A long site made of helices poses a mixed chemical problem. On this target, a DUF2730 family protein from Ideonella dechloratans, leucines and valines lie among arginines, glutamines and histidines. A binder has to cover the nonpolar side chains while accommodating polar neighbours that would otherwise be in water.

The target sequence is: MQLNDLLPWFNPGLAVASAIYTWVATRDKDNSQHIKAVEEAMTKRLAEHASQLAEHNLRLEHVQTVQAHMPTHKDVSDLRTELAALRTQQAATGQDVKVIRDSVDSLREYLMRKD

The starting design, a 71-residue minibinder with two helices, is: SGLEAMLAPAKEIIKQFRKVIKEVRRSEESLKDDGSEDGEALKKSLRKTREIAEKNLDLVEDLADVLEEAI

Predicted starting complex, target first:
């Protein structure tokens, strides 16, 4: 069967125009819902980073307390390992904060234009 | 608003970065006269951790400022 020969009403230009029109026509209410969903996702990620940083900071405090009594080479190595893990979490948090800050600027510009 | 809901976790992140900077500075100071190989390696790791935290604290404080202006 030659499928491309049996679709005479197929119109890629019309399909593209229809998709654009549908996107525009549903935009007003869906923009508000989309913005709310984006804000909720950003809030959730910030809360997750806060929780992870707090968890790593508690582990660091615990290791530092143990080390203060009788530091060994292994104690130093363990603390350096915990510090490296904390730096990894800090870097992940910093990347998300930077993206979220840029996203908030974009949302703010959008909201200001609607006024 | 939804932007207002982000402010609390952003401030919690600020709190955590301030806490780790303070604790790491204490550890760096307690090791300032330690010339051993382990002491030097630990001071270097502490410094790296503090410098990243200080940079990220600036970023999160800027985010919090932007959020407060948007509210």
């Amino acid at each position: 069967m030659q499928l491309n020969d049996l679709l005479p009403w197929f119109n890629p230009g019309l399909a593209v125009a229809s998709a654009i029109y549908t996107w525009v026509a549903t935009r007003d209410k869906d923009n508000s819902q989309h913005i709310k969903a984006v804000e909720e996702a950003m809030t959730k990620r910030l809360a997750e980073h806060a929780s992870q940083l707090a968890e790593h900071n508690l582990r660091l405090e615990h290791v530092q307390t143990v080390q203060a009594h009788m530091p060994t080479h292994k104690d130093v190595s363990d603390l350096r390992t915990e510090l490296a893990a904390l730096r990894t979490q800090q870097a992940a948090t910093g990347q998300d904060v930077k993206v979220i800050r840029d996203s908030v600027d974009s949302l703010r510009e959008y909201l200001m234009r609607k006024d | 608003s939804g932007l207002e809901a982000m402010l609390a976790p952003a401030k919690e992140i600020i709190k955590q970065f301030r806490k780790v900077i303070k604790e790491v500075r204490r550890s760096e100071e307690s090791l300032k006269d330690d010339g051993s190989e382990d002491g030097e390696a630990l001071k270097k790791s502490l410094r790296k951790t503090r410098e990243i935290a200080e940079k990220n604290l600036d970023l999160v404080e800027d985010l919090a400022d932007v959020l407060e202006e948007a509210i």

All structures and outcomes here come from computational prediction and evaluation of the interface, not from measurement. Each trial is compared with the parent sequence, the best design so far, which at first is the starting design.

## Trial 1: positions 13 and 48

The binder receives alanine in place of Ile13 and glutamate in place of Lys48. Ile13, in its first helix, sits among the target's Leu46, His49, Ala50, Leu53 and Thr93; Lys48, in the second, rests against target Arg87.

The result is a predicted loss. Glu48 still meets Arg87, but Ala13 only grazes Ala50. Emptying a largely nonpolar pocket is the likelier cause, though the two changes are not separated.

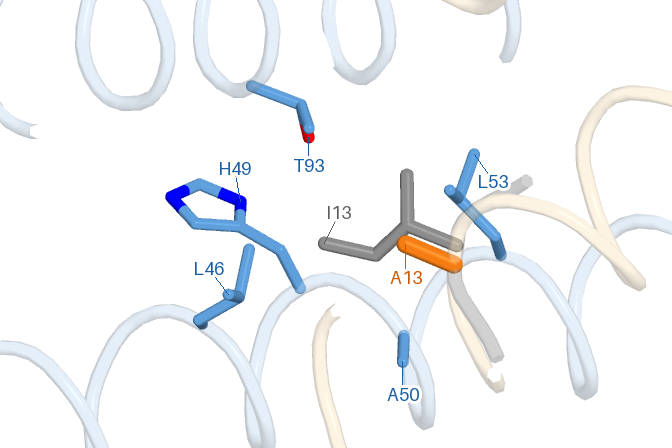
Alanine in place of Ile13, with the old side chain gray, the new one orange, and target Leu46, His49, Ala50, Leu53 and Thr93 blue. Each close-up shows one of several predicted models, with close polar atoms joined by dashes; the description keeps to bonds found in a majority of the models.

## Trial 2: position 62

This trial puts tryptophan in place of Asp62, a second-helix residue that forms a salt bridge with the target's Arg101.

A predicted loss follows. The ring lies against target Arg101 and Asp105, but the charge pair is gone and binder Leu63 loses touch with Arg101. Extra surface apparently cannot make up for this.

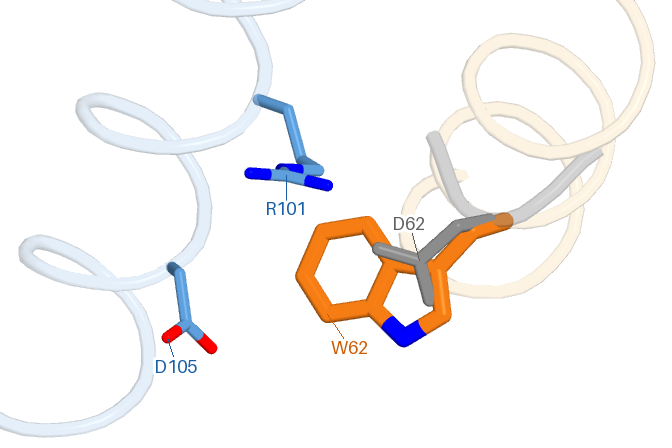
Tryptophan in place of Asp62, beside target Arg101 and Asp105.

## Trial 3: position 62

Next comes tyrosine in place of Asp62, the binder's charged partner for target Arg101.

This too is a predicted loss. Tyr62 leans on Arg101 without a salt bridge. Two different aromatic rings faring worse suggests that the negative charge is what this position contributes.

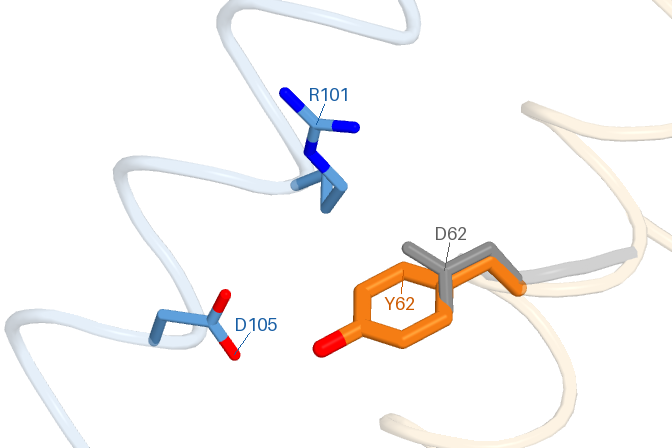
Tyrosine in place of Asp62, near target Arg101 and Asp105.

## Trial 4: position 3

Near the binder's N-terminus, the change is asparagine in place of Leu3, which contacts the target's Glu39 and Val104.

The prediction is essentially unchanged, and the parent sequence stays. Asn3 only brushes Val104, so the leucine's contacts at this edge of the interface probably count for little.

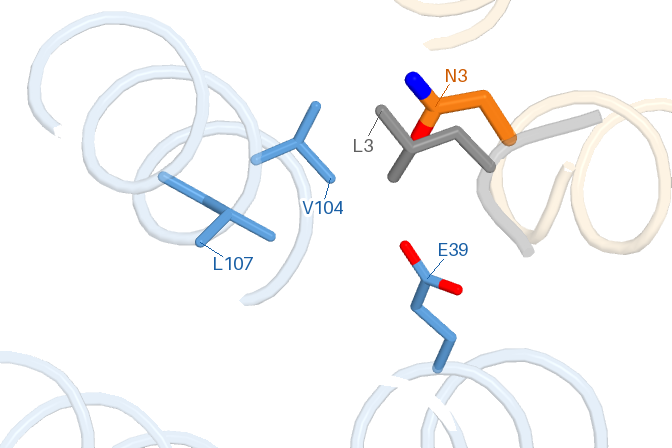
Asparagine in place of Leu3, with target Glu39, Val104 and Leu107.

## Trial 5: positions 16 and 45

The binder takes leucine in place of Gln16 and leucine in place of Ser45. Gln16 lies against target Leu53 and Ala54 and hydrogen-bonds to Asn57; Ser45 hydrogen-bonds to target Arg87.

Together they bring a predicted loss. Leu16 adds contact with target Ala50, and Leu45 meets Arg80, Leu83 and Arg87, but neither side chain can hydrogen-bond, and only a backbone bond to Asn57 remains. The missing polar pairings may outweigh the new packing, though neither change is tested alone.

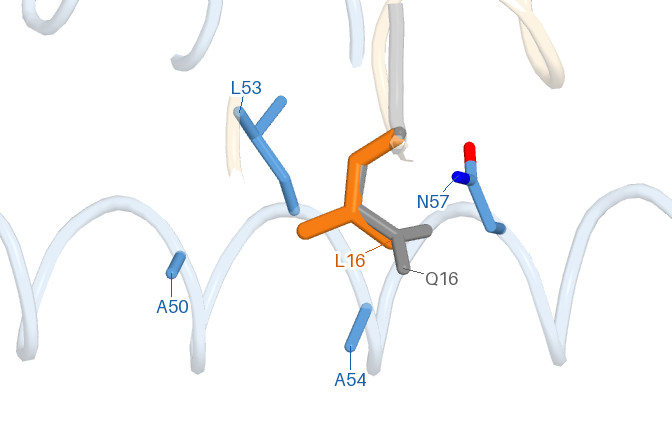
Leucine in place of Gln16, among target Ala50, Leu53, Ala54 and Asn57.

## Trial 6: positions 3 and 45

Here the binder has proline in place of Leu3 and arginine in place of Ser45. The leucine touches target Glu39 and Val104, and the serine bonds to target Arg87.

The predicted loss is large. Pro3 hardly reaches Glu39, while Arg45 brings its positive charge close to target Arg80 and Arg87. Since position 3 tolerated asparagine, repulsion is the leading suspect, although proline could also disturb the start of the helix.

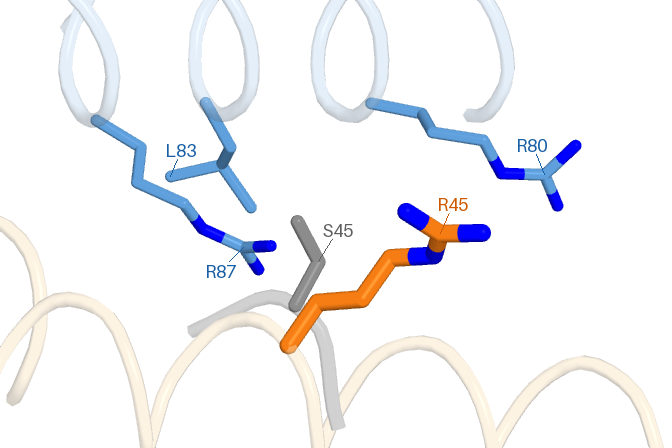
Arginine in place of Ser45, facing target Arg80, Leu83 and Arg87.

## Trial 7: positions 46 and 53

The binder's second helix gets alanine in place of Leu46 and valine in place of Ala53. Its Leu46 rests on target Leu83, while Ala53 scarcely touches target Gln90.

The pair gives a predicted loss. Val53 now meets Gln90, but Ala46 falls almost out of reach of Leu83, and binder Asp38 loses its hydrogen bond to target His73. Uncovering Leu83 may be the cost, though crowding by the valine cannot be excluded.

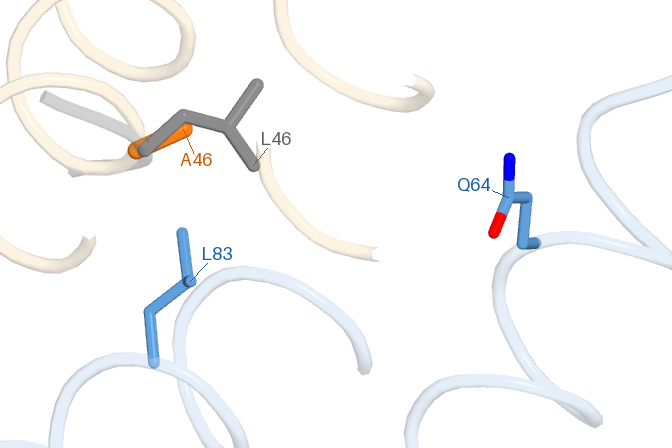
Alanine in place of the binder's Leu46, with target Gln64 and Leu83.

## Trial 8: position 49

This trial puts isoleucine in place of Thr49, which contacts target Leu83, Leu86 and Arg87 and hydrogen-bonds to that arginine.

The outcome is a predicted loss. Ile49 keeps those neighbours and makes a backbone hydrogen bond to target Gln90, but gives up the bond to Arg87. Binder Ile13, Val20 and Ala41 each lose a contact, hinting that this larger branched side chain fits awkwardly.

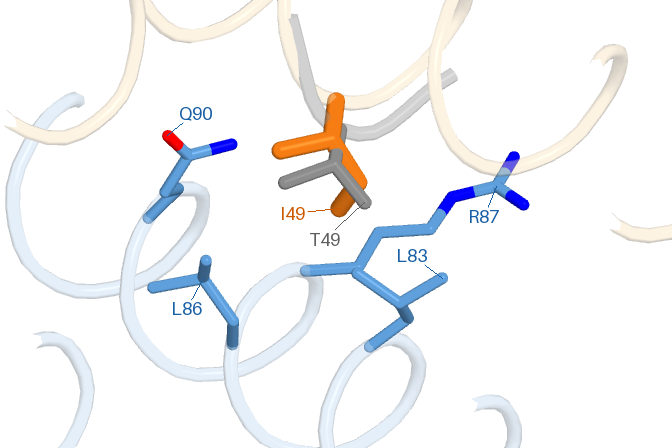
Isoleucine in place of Thr49, among target Leu83, Leu86, Arg87 and Gln90.

## Trial 9: position 70

Near the binder's C-terminus, the change is isoleucine in place of Ala70, which sits against target Arg108.

There is no clear predicted gain or loss, so the parent sequence is kept. Ile70 meets the same arginine and finds no new partner for its added bulk.

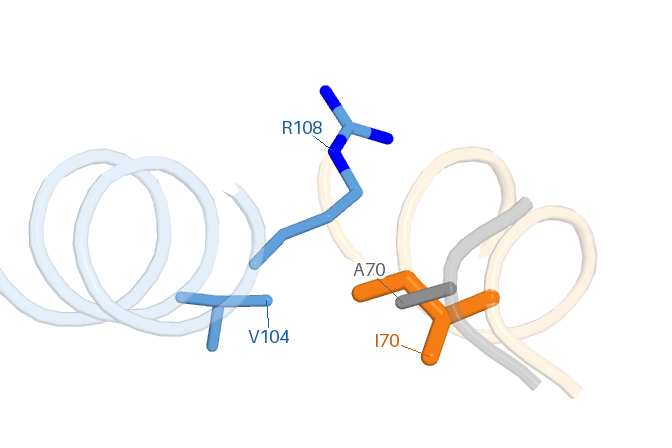
Isoleucine in place of Ala70, near target Val104 and Arg108.

## Trial 10: position 70

Now the binder has glycine in place of Ala70, its contact with target Arg108.

Again the prediction holds level and the parent sequence stands. Gly70 has no consistent partner on the target, which suggests that this contact is dispensable.

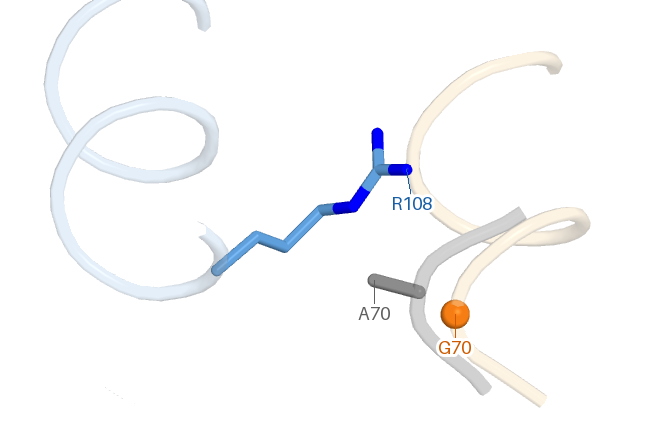
Glycine in place of Ala70, near target Arg108.

## Trial 11: positions 20 and 49

Each binder helix changes, with methionine in place of Val20 and leucine in place of Thr49. Val20 touches target Asn57; Thr49 lies against target Leu83, Leu86 and Arg87, hydrogen-bonding to the last.

This is a predicted gain, and the variant becomes the parent sequence. Met20 reaches both Asn57 and target Gln90, while Leu49 rests on Leu86 and Arg87 without the hydrogen bond. Nearby, binder Glu23 bonds to target Gln64, and binder Val24 meets target Leu60. Methionine's reach may help, and leucine, which branches farther from the backbone, may fit better than isoleucine, but the credit belongs to the pair.

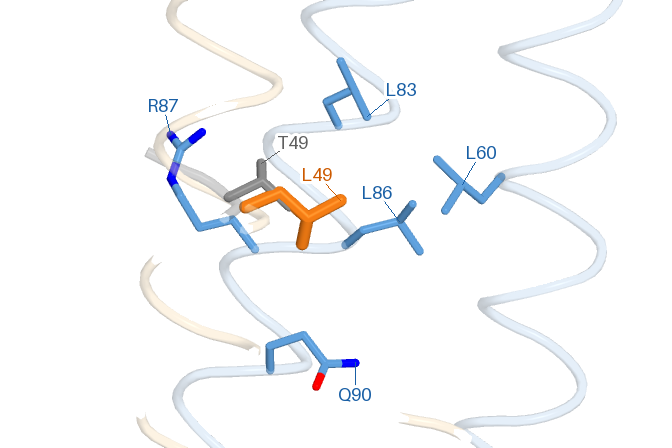
Leucine in place of Thr49, with target Leu60, Leu83, Leu86, Arg87 and Gln90.

## Trial 12: positions 13 and 66

The changes are methionine in place of Ile13 and isoleucine in place of Val66. In the parent sequence, Ile13 contacts target Leu46, His49, Ala50 and Leu53, and Val66 contacts target Val104 and Asp105.

Another predicted gain results, and both changes are carried forward. Met13 keeps the same neighbours, Ile66 trades Val104 for Arg101, and binder Asn56 adds a hydrogen bond to target Gln90. Flexible methionine may settle into the pocket more easily, but the contacts do not show which change helps.

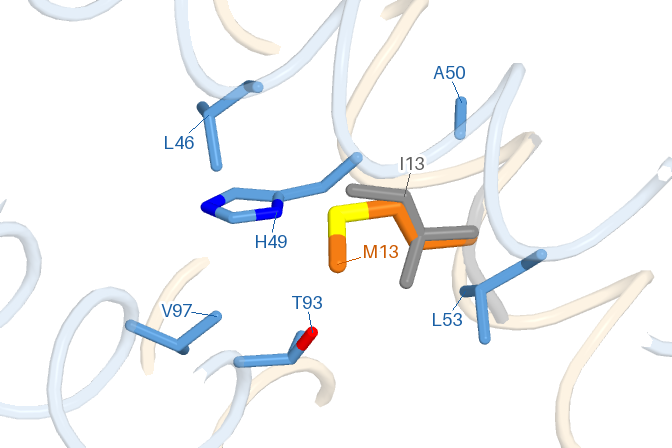
Methionine in place of Ile13, among target Leu46, His49, Ala50 and Leu53.

## Trial 13: position 46

This trial puts histidine in place of the binder's Leu46, which rests on target Leu83.

The change yields a predicted gain and joins the parent sequence. His46 still covers Leu83 and now also touches and hydrogen-bonds to target Gln67, as binder Ser27 and Ser30 give up their bonds to that glutamine. A ring with polar nitrogens plausibly suits a spot between a nonpolar neighbour and a polar one.

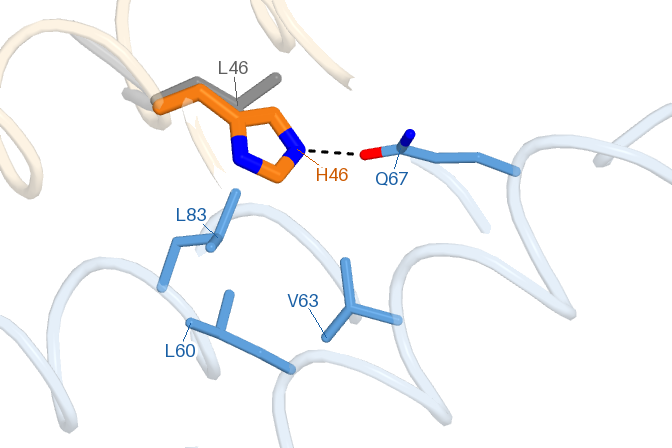
Histidine in place of the binder's Leu46, with target Leu60, Val63, Gln67 and Leu83.

## Trial 14: position 49

The binder receives phenylalanine in place of Leu49, which lies against target Leu86 and Arg87.

A large predicted loss results. Phe49 leaves Arg87 and contacts target Leu60, Glu82, Leu83 and Leu86, while distant binder Leu3 and Met6 lose target Val104. The ring may be too bulky, shifting the whole binder even as it finds more neighbours locally.

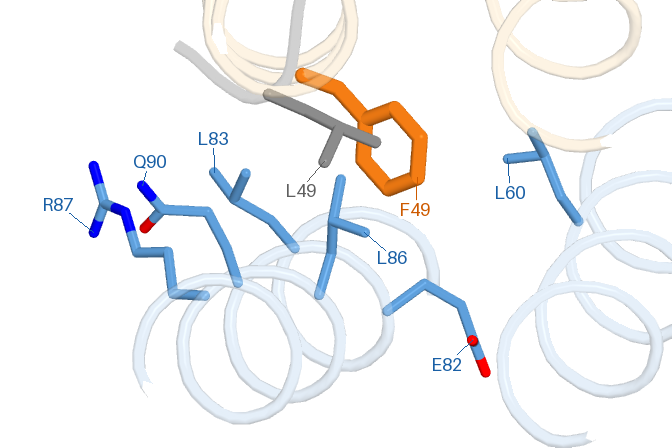
Phenylalanine in place of Leu49, with target Leu60, Glu82, Leu83, Leu86 and Arg87.

## Trial 15: positions 62 and 70

The binder takes glycine in place of Asp62 and methionine in place of Ala70. Asp62 rests on target Arg101 and forms a salt bridge with it; Ala70 touches target Arg108.

The combination produces a large predicted loss. Gly62 is nearly out of contact with Arg101, and Met70 only skims target Met42 and Val104. Earlier trials point toward position 62, where glycine removes the charge and may also loosen the helix, but methionine could contribute.

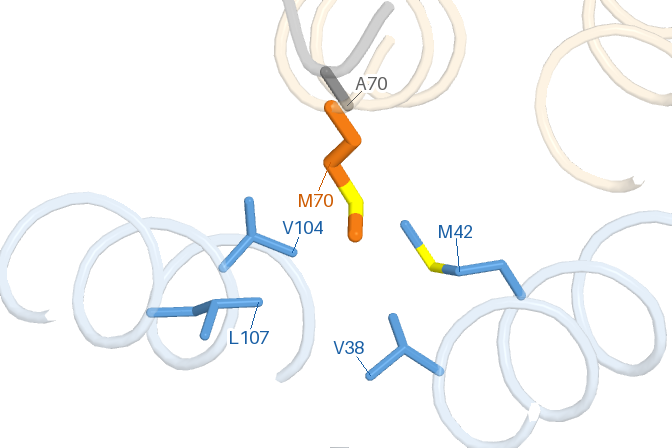
Methionine in place of Ala70, with the old binder laid onto the new pose, near target Val38, Met42, Val104 and Leu107.

## Trial 16: position 10

In the binder's first helix, the change is tyrosine in place of Ala10, which makes only glancing contact with target Leu46.

The predicted loss is large, and the variant cannot be placed on the target reliably, so its contacts are unknown. One possibility is that the alanine occupies a tight space with no room for a ring.

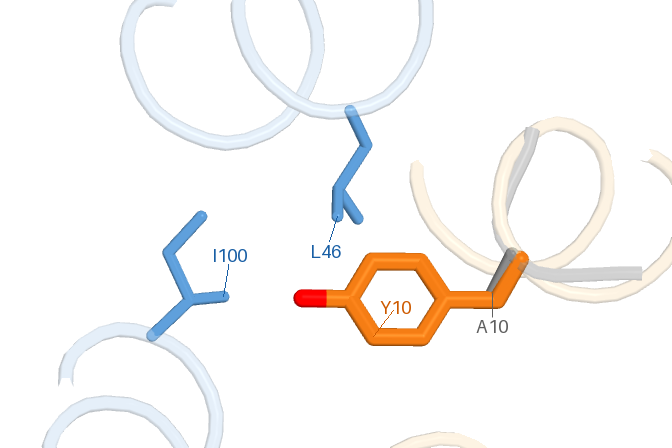
Tyrosine in place of Ala10, with the variant laid onto the earlier design's pose, near target Leu46 and Ile100.

## Trial 17: positions 23 and 42

The binder has asparagine in place of Glu23 and tyrosine in place of Leu42. Glu23 makes a backbone hydrogen bond with target Gln64, and Leu42 sits among target Gln67, Val76 and Leu79.

These changes lead to a large predicted loss. Asn23 bonds to target Glu61 instead, and Tyr42 extends its contacts to target Val63, Pro71 and Asp75. Far away, binder Leu3 and Met6 lose target Val104, as they did with Phe49. A bulky ring may again displace the binder, though the asparagine's share is unknown.

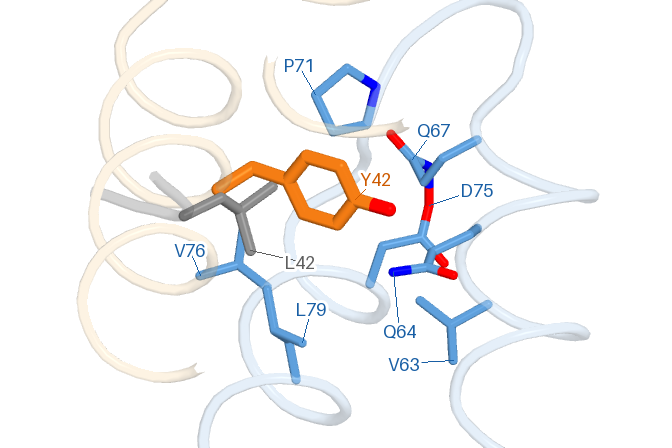
Tyrosine in place of Leu42, among target Val63, Gln67, Pro71, Asp75, Val76 and Leu79.

## The resulting design

The best design overall comes from trial 13 and carries Met13, Met20, His46, Leu49 and Ile66. It represents a large predicted gain over the start, and its interface is modelled with confidence.

Its sequence is: SGLEAMLAPAKEMIKQFRKMIKEVRRSEESLKDDGSEDGEALKKSHRKLREIAEKNLDLVEDLADILEEAI

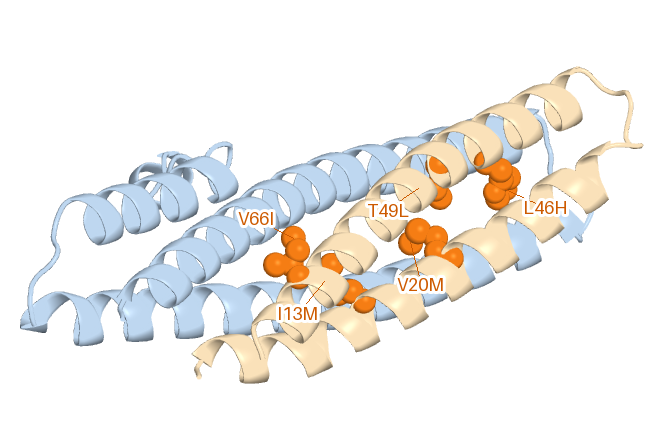
The whole final complex, with the target pale blue, the binder pale orange and the side chains that differ from the start as orange spheres.

## What this target wants

The predictions favor medium-sized nonpolar side chains along the middle of the interface: methionine at binder position 13 against target Leu46, His49, Ala50 and Leu53, methionine at 20 reaching target Asn57 and Gln90, and leucine at 49 on target Leu86 and Arg87. These, like Ile66, arrived in pairs, so their individual worth is uncertain.

They also favor polar groups with matching partners. The clearest cases are binder His46, which covers target Leu83 while bonding to Gln67, and binder Asp62, which pairs with target Arg101. Binder Gln16 and Ser45 seem worth keeping for their hydrogen bonds, on weaker evidence. Terminal positions 3 and 70 appear more forgiving.

The predictions argue against aromatic rings at binder positions 10, 49 and 62, and against isoleucine at 49. Paired changes also caution against tyrosine at 42, alanine at 13 or 46, and positive charge at 45, beside the target's Arg80 and Arg87. Along these helices, a side chain's fit and chemistry appear to matter more than how many neighbours it touches.